Cupin type-2 domain protein (Actinomycetes): what an antibody Fv needs at the tail-and-strand face

The antibody in these notes covers a mixed surface: a proline-rich stretch near the target's C-terminus, together with side chains from neighbouring strands. The target is a cupin type-2 domain-containing protein from Actinomycetes, and the sequence used may be only one domain of it. Cupins are known for their small beta-barrel fold.

Target sequence: MTWTAMSTVEGLSLIGGQGRFRTLATAEGGLAYEIHYPAGVASPVHSHDHDSIVYLISGSLRGTLDGADVTLEAGGTIVHPRGVPHSVEAIVDSQWVEFKTPLPARPPIAE

Starting design, VH then VL: VH: EVQLVESGGGLVQPGGSLRLSCAASEITISNAYMRWVRQAPGKGLEWVSDIWVGDVIIYADSVKGRFSISRDNSKNTMYLQMSDLRAEDTAVYYCARVRGGGEYYMDVWGQGTTVTVSS VL: DIQMTQSPASLSASVGDRVTISCQASQDIGNDVNWYQHKPGRAPKLLIFDAKNLHTGVPSRFSGSGSGTHFTLTISSLQPEDIATYYCLQDKKYPITFGGGTKVEIK

Folding the sequences together gives this model.
């Protein structure tokens, strides 16, 4: 599986550098990405028309969800519901699986 | 300059198969969001399929299960494998590059390749 | 699915005339409309993206306007090289859909 550089999320530039991603699976009801952010890389506050379910494989994330501060440790799960503003920052090098459902109407992440 | 060249069109019997090619220059096909669009004789343009950066693939319902999109990075070429072809698949097929990050549009198109499905 | 209804289906105008083509979306699509020019035997060509932005190299006589559900493409002074079929396209949701086209001819 080949990693692709990640510079944007929902058309917005990442903060603090680039991440990387790869597509794990695509199905009728959605898709799964694997995402890696080096320490200090962040998604700015954004929202989207699909749900995202995050399972953190390694590292530690912090961010906001509907304006409230949240954190996520390895082995943990968080949901970013459709229409709800959220942000994500890697406290340390972090790697996670992200399920998106329904299938996004446009590419949600890109180089 | 960025160029796309389709090839592989031809005459095929109903139920047959055909593979179209879209060769790219001045862009790396594996890093591009690409699209197939077709036009049946006397009809308008119709979307067929998309492949995103990261190889997420979306098909129009009319071709799902029969058409398969792929890339060969060593040849910088995208393919459309068409199977179980039907008369309504008769069209000129165009490949296009999709640009944008929040606004999406097809800024480069090929000249098209013609597929005729006839008994 | 989002239907794009384009009108007129065809028109005939003189060189120098102002031409307006309209496109109606079946639901609110914000500004996610693109306009393409297609001449027989040629590749389609992008004119306008995101409802109103002129693509690089497109003559300034072309312009786009609208938002939500109603969009227009205007040619301020029709030229002989503008004989073509024009299509709107929504790129907001799958399936990606085109309008039925407007064939423009010189009378």
């Amino acid at each position: 599986m080949t990693w692709t550089a990640m510079s944007t999320v929902e058309g917005l530039s990442l903060i603090g550098g680039q991440g990387r991603f790869r597509t794990l699976a695509t199905a009728e009801g959605g898709l799964a990405y694997e995402i890696h952010y080096p320490a200090g890389v962040a998604s700015p506050v954004h929202s989207h028309d699909h749900d995202s379910i995050v399972y953190l494989i390694s590292g530690s994330l912090r961010g906001t969800l509907d304006g409230a501060d949240v954190t996520l440790e390895a082995g943990g799960t968080i949901v970013h519901p459709r229409g709800v503003p959220h942000s994500v920052e890697a406290i340390v090098d972090s790697q996670w699986v992200e399920f998106k459902t329904p299938l996004p109407a446009r590419p949600p992440i890109a180089e | 300059e960025v160029q796309l060249v389709e090839s592989g069109g031809g005459l095929v019997q109903p139920g047959g198969s055909l593979r179209l090619s879209c060769a790219a220059s001045e862009i790396t096909i594996s890093n591009a969001y690409m699209r197939w669009v077709r036009q049946a004789p006397g009809k308008g343009l119709e979307w067929v399929s998309d492949i995103w950066v990261g190889d997420v693939i979306i098909y129009a319902d009319s071709v799902k299960g029969r058409f398969s999109i792929s890339r060969d990075n060593s040849k910088n070429t995208m393919y459309l494998q068409m199977s179980d072809l039907r008369a309504e698949d008769t069209a000129v097929y165009y490949c296009a590059r999709v640009r944008g990050g929040g606004e999406y549009y097809m800024d480069v198109w090929g000249q098209g390749t013609t597929v005729t499905v006839s008994s | 699915d989002i239907q794009m209804t384009q009108s007129p289906a065809s028109l005939s105008a003189s060189v120098g005339d102002r031409v307006t083509i309209s496109c109606q979306a079946s639901q609110d699509i914000g500004n996610d409309v693109n306009w393409y020019q297609h001449k027989p035997g040629r590749a389609p060509k992008l004119l306008i993206f995101d409802a109103k932005n002129l693509h690089t190299g497109v003559p300034s006589r072309f312009s786009g306007s609208g938002s939500g559900t109603h969009f227009t493409l205007t040619i301020s002074s029709l030229q002989p090289e503008d004989i073509a079929t024009y299509y709107c396209l929504q790129d907001k949701k799958y399936p990606i859909t085109f309008g039925g086209g407007t064939k423009v001819e010189i009378k």

Residues are numbered sequentially along each chain shown, so antibody positions do not follow a standard antibody scheme. Every structure and every outcome here is a prediction model's reading of the interface, and nothing was measured at the bench.

On the target, the covered loop residues run from Leu103 through Pro104, Ala105, Arg106, Pro107 and Pro108 to Ala110 and Glu111, with Gly11 and Asp49 nearby. The strands contribute Thr4, Phe21, Thr23, Thr26, Leu31 and Tyr33. The surface is therefore largely greasy, with one prominent positive charge at Arg106 and negative charges at Asp49 and Glu111. In the starting design, VH Trp52 lay across Pro104, Arg106, Pro107 and Pro108, while VH Ile58 met Leu103 and VH Val56 met Leu31. VH Tyr33 and Tyr104 also reached the proline stretch. From the light chain, VL Tyr94 touched Ala105, and VL Asp91 sat by Arg106.

Step 1 made one edit to the starting design, VL Asp91Ser in CDR-L3. The old aspartate met the target's Arg106 only through a hydrogen bond from its own backbone. The new version was superior by the score and became the best design so far, so Ser91 was carried forward. Ser91 kept the backbone hydrogen bond and added another hydrogen bond to Arg106. Away from the edit, VH Val53 came to rest against the target's Ala110. The extra polar contact with Arg106 probably helped.

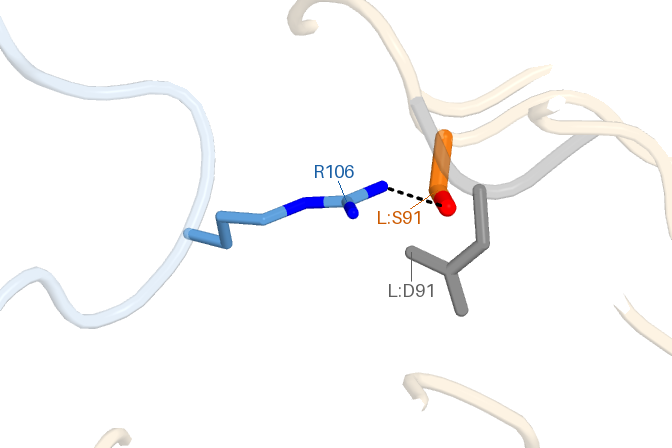
VL Asp91Ser beside the target's Arg106, with the old side chain in gray, the new one in orange and the target in blue. The close-ups each come from a single predicted structure, whose polar contacts are dashed; the discussion ignores those that don't recur across predictions.

Step 2 tried VH Trp52Phe in CDR-H2. In the best design so far, Trp52 spanned a broad patch of the target: Leu31, Pro104, Arg106, Pro107 and Pro108. With phenylalanine the design was far inferior by the score, and Trp52 stayed. The model no longer settled on a trustworthy placement for the antibody, so no contacts can be read for Phe52. Phenylalanine is aromatic too, but it is smaller, and it may not cover enough of this greasy patch.

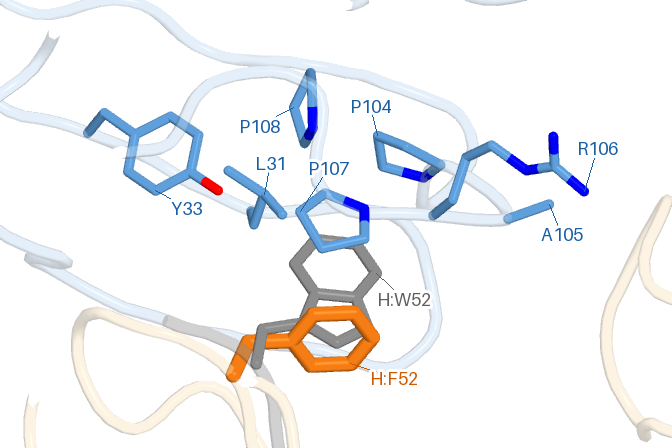
VH Trp52Phe, laid onto the earlier design's pose, with the target's Leu31, Tyr33, Pro104, Ala105, Arg106, Pro107 and Pro108.

Step 3 moved to CDR-L3 with VL Lys92Tyr. Lys92 formed a salt bridge with the target's Asp49, a pairing of opposite charges. The score came out about level, and the edit was not kept. Tyr92 only grazed Ala105, the salt bridge was gone, and the neighbouring Ser91 lost its hydrogen bond to Arg106. Since the score hardly moved, the charge pair with Asp49 seems to have carried little weight in the prediction.

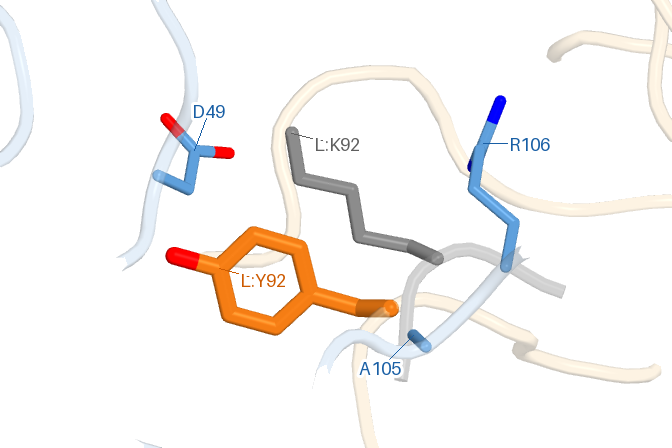
VL Lys92Tyr with the target's Asp49, Ala105 and Arg106.

Step 4 combined two heavy-chain edits, Ile29Lys in CDR-H1 and Gly54Ala in CDR-H2. Ile29 had no lasting contact with the target, while Gly54 gave a backbone hydrogen bond to Thr23. Together the edits were superior by the score, and both entered the best design so far. Lys29 still had no lasting contact. Ala54 kept the backbone hydrogen bond and laid its methyl group against the target's Phe21. That small nonpolar contact is a plausible source of the gain, but the edits were never separated, so the credit remains shared.

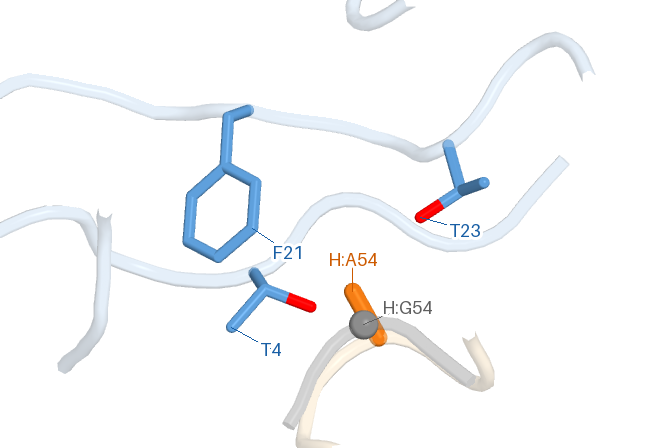
VH Gly54Ala with the target's Thr4, Phe21 and Thr23.

Step 5 made three edits at once: VH Tyr33Arg, VH Ala54Phe and VL Tyr94Leu. Tyr33 had been resting on Pro107. Ala54 touched Phe21 and held its backbone hydrogen bond to Thr23, and VL Tyr94 lay against Leu103 and Ala105. The triple variant was far inferior by the score, and none of it was kept. The model offered no reliable placement, so the new side chains have no contacts to report. The bulk of Phe54, the charge of Arg33 or the loss of the VL tyrosine ring could each be at fault, and this step cannot say which.

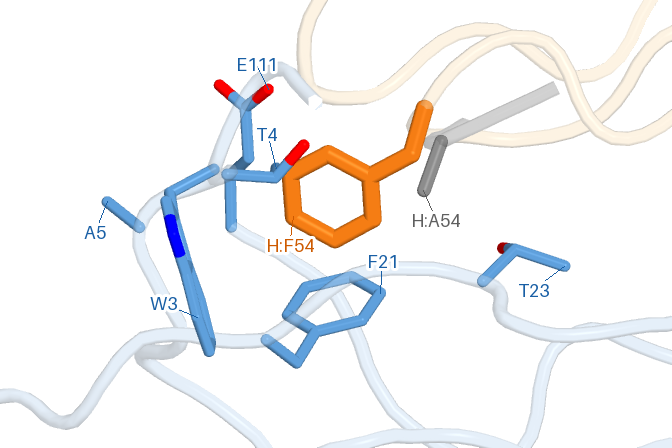
VH Ala54Phe, laid onto the earlier design's pose, with the target's Trp3, Thr4, Ala5, Phe21, Thr23 and Glu111.

Step 6 paired VH Tyr33Val with VH Ile58Leu. Tyr33 touched the target's Pro107, and Ile58 touched Leu103. By the score the pair was neither better nor worse to any meaningful degree, and the best design so far stood unchanged. Val33 still met Pro107 and Leu58 still met Leu103. Both new residues are nonpolar, which probably suits these greasy neighbours about as well as the originals did.

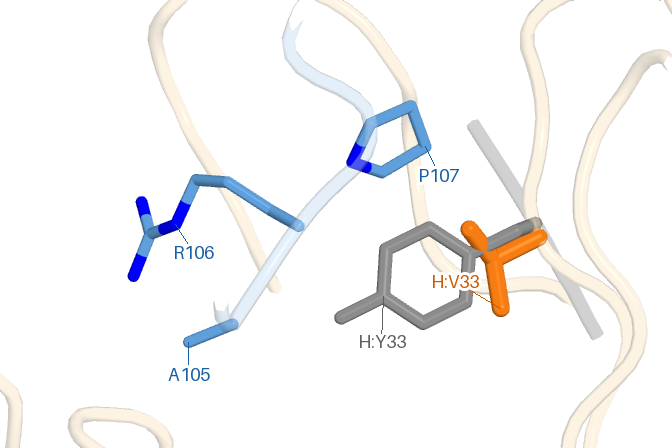
VH Tyr33Val with the target's Ala105, Arg106 and Pro107.

Step 7 brought together VH Ser30Tyr and VH Ala54Ile. Ser30 made only marginal contact with the target's Glu111, while Ala54 sat against Phe21 and kept its backbone hydrogen bond to Thr23. The double variant was far inferior by the score, and both edits were dropped. Once again the antibody could not be placed with confidence. Isoleucine is much bulkier than alanine and may crowd the surface around Phe21, but the new tyrosine at position 30 could equally have contributed.

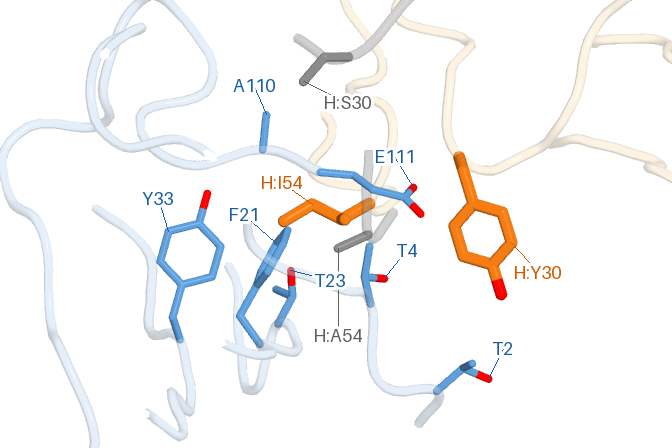
VH Ala54Ile and Ser30Tyr with the target's Thr2, Thr4, Phe21, Thr23, Tyr33, Ala110 and Glu111.

Step 8 tested VH Trp52Pro with VL Tyr94His. Trp52 covered Leu31 and the stretch from Pro104 to Pro108, apart from Ala105, which VL Tyr94 touched along with Leu103. By the score the result was far inferior, and the best design so far kept both aromatic residues. No dependable pose emerged. Proline has no aromatic ring and much less surface than tryptophan, which may account for part of the drop, though the histidine edit came with it.

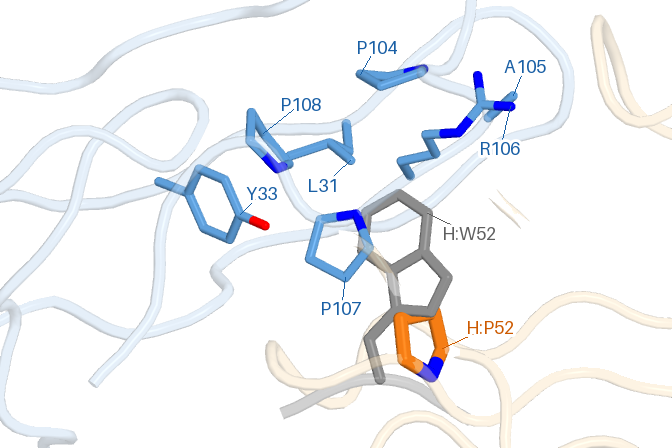
VH Trp52Pro, laid onto the earlier design's pose, with the target's Leu31, Tyr33, Pro104, Ala105, Arg106, Pro107 and Pro108.

Step 9 returned to the same two positions with VH Trp52Ala and VL Tyr94Met. The old contacts were those of step 8: the tryptophan on Leu31 and the proline stretch, the tyrosine on Leu103 and Ala105. This pair too was far inferior by the score and was set aside. The predicted placement was again unreliable. Alanine leaves most of the tryptophan's contact surface empty, a likely factor, while the share owed to Met94 stays unknown.

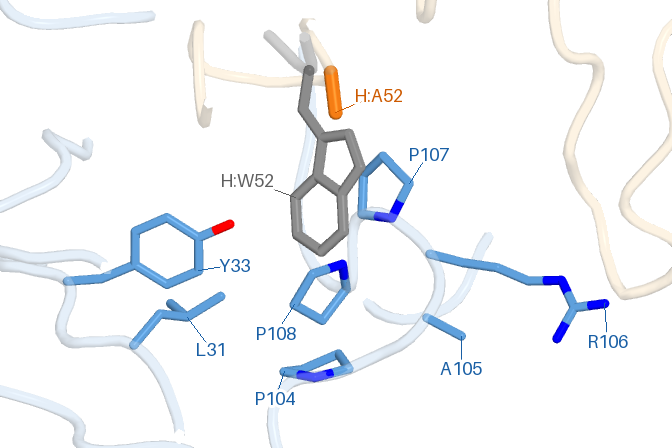
VH Trp52Ala, laid onto the earlier design's pose, with the target's Leu31, Tyr33, Pro104, Ala105, Arg106, Pro107 and Pro108.

Step 10 made a single edit in CDR-H3, VH Gly101Pro. Gly101 had shared a backbone-to-backbone hydrogen bond with the target's Gly11 in the starting design, but in the best design so far it had no lasting contact. The score stayed about where it was, and glycine was retained. Pro101 picked up a contact with the target's Thr8. That modest addition evidently brought no clear benefit in the prediction.

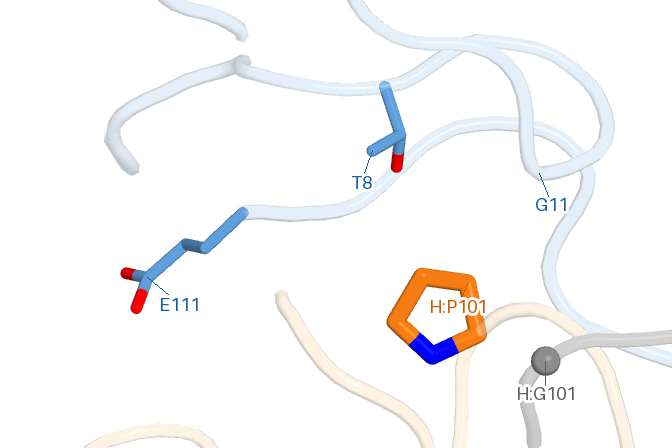
VH Gly101Pro with the target's Thr8, Gly11 and Glu111.

Step 11 joined VH Asn31Ser in CDR-H1 to VH Val53Asp in CDR-H2. Asn31 made slight contact with Gly11, Pro107 and Ala110, and Val53 rested on Ala110. The outcome was roughly even by the score, so neither edit was adopted. Ser31 made slight contact with Ala110 and Glu111. Asp53 ended up near Glu111, which carries the same negative charge. That proximity would be expected to be unfavorable, yet it did not visibly lower the score of the pair.

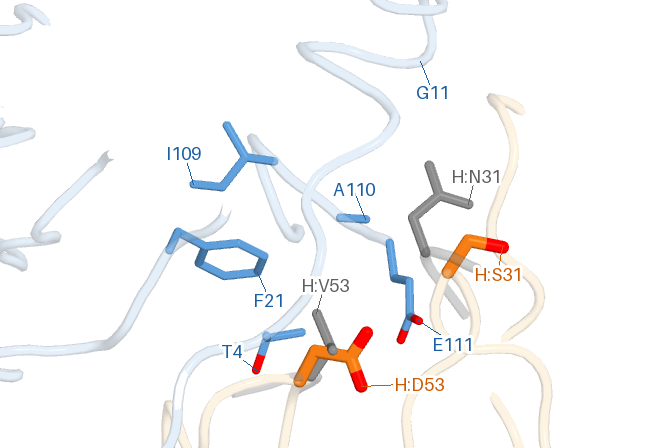
VH Val53Asp and Asn31Ser with the target's Thr4, Gly11, Phe21, Ile109, Ala110 and Glu111.

Step 12 examined CDR-H3 through VH Tyr104Pro. Tyr104 lay against the target's Arg106. The proline variant was inferior by the score, a plain loss rather than a collapse, and Tyr104 remained. Pro104 still touched Arg106, so the listed contact alone does not explain the drop. The loss of an aromatic ring beside the arginine is a reasonable guess.

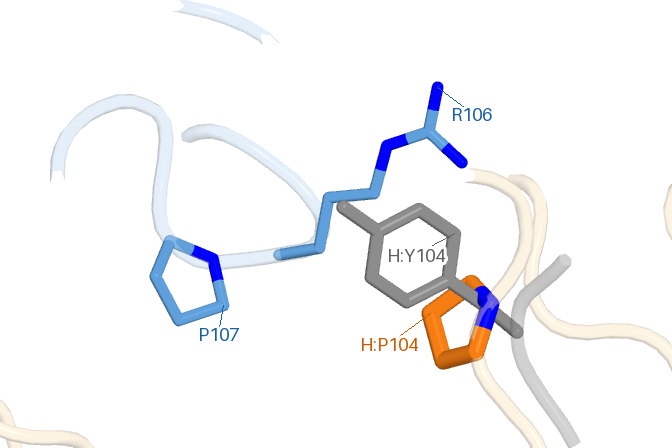
VH Tyr104Pro with the target's Arg106 and Pro107.

Step 13 made three edits: VH Val53Glu, VH Tyr104Trp and VL Ser91Asp, the last restoring the residue of the starting design. Val53 touched Ala110, Tyr104 touched Arg106, and Ser91 had a hydrogen bond to Arg106. The combination was superior by the score, and all three edits were carried forward in the new best design so far. Glu53 kept the contact with Ala110 and its side chain formed a hydrogen bond to the backbone of Glu111, despite the like charge nearby. Trp104 met both Arg106 and Pro107. Asp91 formed a salt bridge with Arg106, as did VL Asp50, which had not been edited. More negative charge around Arg106 is a sensible explanation, but the step does not separate it from the other changes.

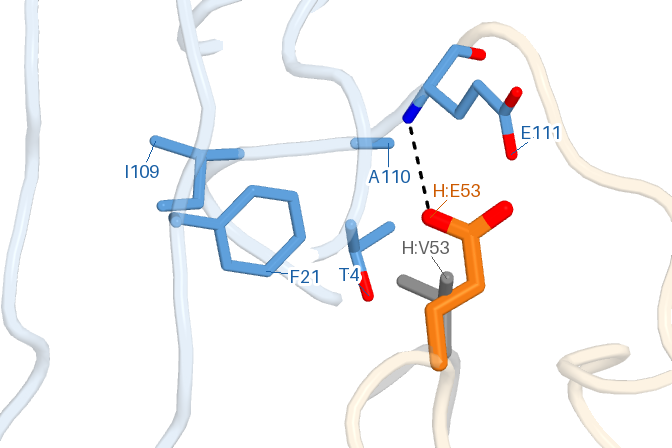
VH Val53Glu with the target's Thr4, Phe21, Ile109, Ala110 and Glu111.

Step 14 exchanged one positive side chain for another, VH Lys29Arg. By now Lys29 lay against the target's Glu111 and formed a salt bridge with it. The score was essentially unchanged, and lysine was kept. Arg29 made only a glancing contact with Glu111. Both residues carry a positive charge, which may be why the swap was tolerated even though the close pairing was lost.

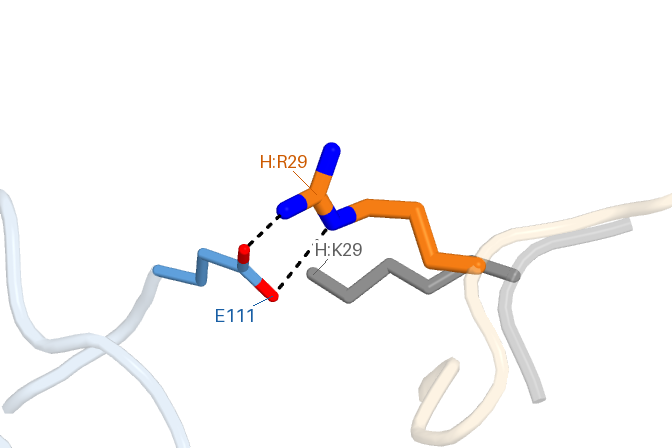
VH Lys29Arg with the target's Glu111.

Step 15 placed tyrosine at three positions: VH Trp52Tyr, VH Trp104Tyr and VL Asp91Tyr. Trp52 covered Leu31 and everything from Pro104 to Pro108, Trp104 touched Arg106 and Pro107, and Asp91 held its salt bridge with Arg106. The variant was far inferior by the score, and all three edits were rejected. Tyr52 kept Pro107 and gained a side-chain hydrogen bond to the backbone of Pro104, but lost its other contacts. Tyr104 kept both of its neighbours. Tyr91 only skimmed Ala105 and Arg106, and the VL Asp50 salt bridge disappeared as well. Lost coverage by Trp52 and lost negative charge at Arg106 are both likely contributors, in unknown proportion.

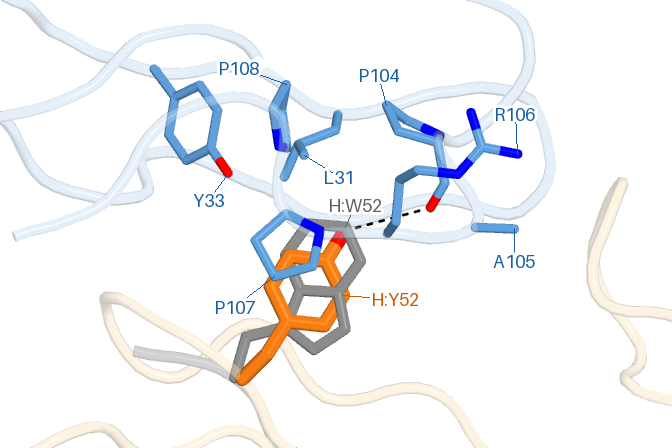
VH Trp52Tyr with the target's Leu31, Tyr33, Pro104, Ala105, Arg106, Pro107 and Pro108.

Step 16 changed VH Ile57Ser in CDR-H2. Ile57 had only a faint contact with the target's Thr26. The edit proved inferior by the score, and isoleucine stayed. Ser57 had the same faint contact. The visible losses were in the light chain, where Asp50 gave up its salt bridge with Arg106 and Tyr94 came away from Leu103 and Pro104. The contacts do not show how an edit at position 57 would cause this.

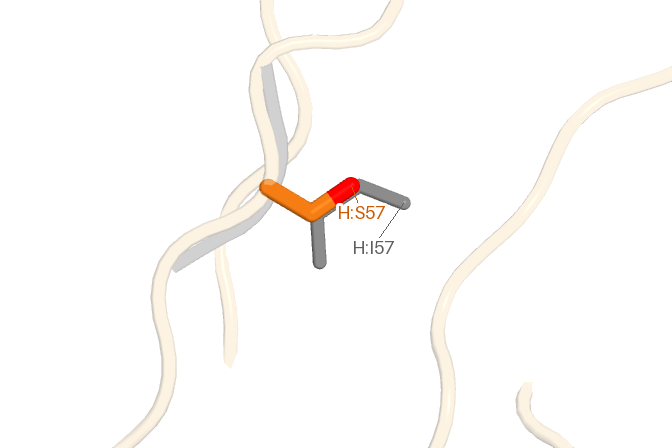
VH Ile57Ser, with no target residue close enough to be drawn.

Step 17 made the single edit VH Trp52Ile. Trp52 still covered Leu31 and the run from Pro104 to Pro108. Isoleucine left the design far inferior by the score, and the tryptophan was retained. The predicted pose shifted, and Ile52 now met Thr26 instead. VH Glu53 moved to Thr23 and lost its hydrogen bond at Glu111, VH Val56 touched Thr26 and Ala27, and VH Ala54 left Phe21. Isoleucine is greasy but smaller and not aromatic, so it probably could not hold the original placement.

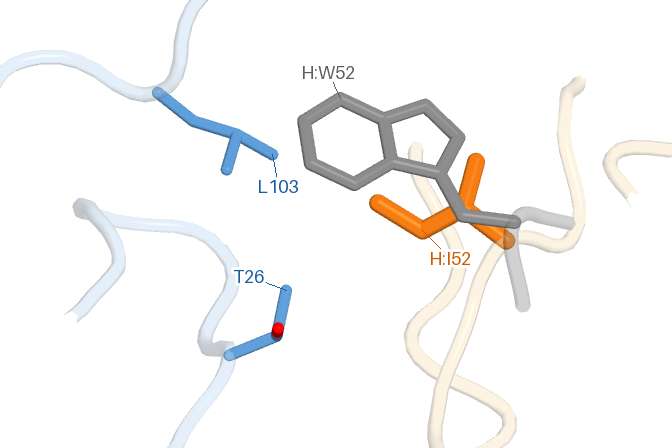
VH Trp52Ile, with the old binder laid onto the new pose, and the target's Thr26 and Leu103.

The best design overall is the one set in step 13. It differs from the start by VH Ile29Lys, Val53Glu, Gly54Ala and Tyr104Trp, while VL position 91 is back to aspartate. It was far superior to the starting design by the score, and the model was confident of its interface.

Final design, VH then VL: VH: EVQLVESGGGLVQPGGSLRLSCAASEITKSNAYMRWVRQAPGKGLEWVSDIWEADVIIYADSVKGRFSISRDNSKNTMYLQMSDLRAEDTAVYYCARVRGGGEWYMDVWGQGTTVTVSS VL: DIQMTQSPASLSASVGDRVTISCQASQDIGNDVNWYQHKPGRAPKLLIFDAKNLHTGVPSRFSGSGSGTHFTLTISSLQPEDIATYYCLQDKKYPITFGGGTKVEIK

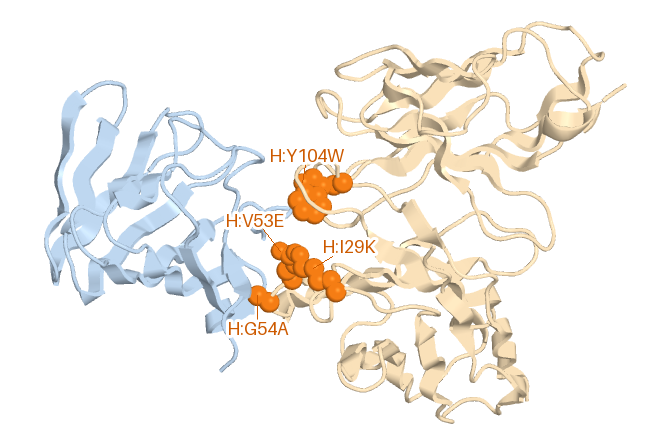
The whole final complex, with the target in pale blue, the binder in pale orange and the side chains that differ from the start as orange spheres.

Taken together, the predictions favor a binder built around a large aromatic side chain on the proline stretch. VH position 52 wants tryptophan: every replacement tried there fell far behind, including phenylalanine and isoleucine as single edits. VH position 104 favors an aromatic residue near Arg106 and Pro107. Proline was inferior there on its own, and tryptophan arrived with a gain shared among three edits.

Arg106 calls for polar or negative partners from the light chain. Serine at VL 91 beat aspartate early on, yet aspartate returned within a successful combination, so the better choice appears to depend on the surroundings. VH position 54 favors a small residue beside Phe21 and Thr23. Alanine came in with a gain, whereas phenylalanine and isoleucine appeared only in failed combinations. Glutamate at VH 53 and lysine at VH 29 both work near Glu111 in the final design, though neither was shown to help by itself.

Nonpolar side chains suit VH 33 and VH 58, where valine and leucine together held the score level, and VH 57 is better left as isoleucine than changed to serine. VH 101 and VL 92 look tolerant. VL Tyr94 is best kept for now, since its replacements were tested only alongside other edits. Above all, the predictions advise against shrinking VH Trp52, and they give reason for caution about bulk at VH 54.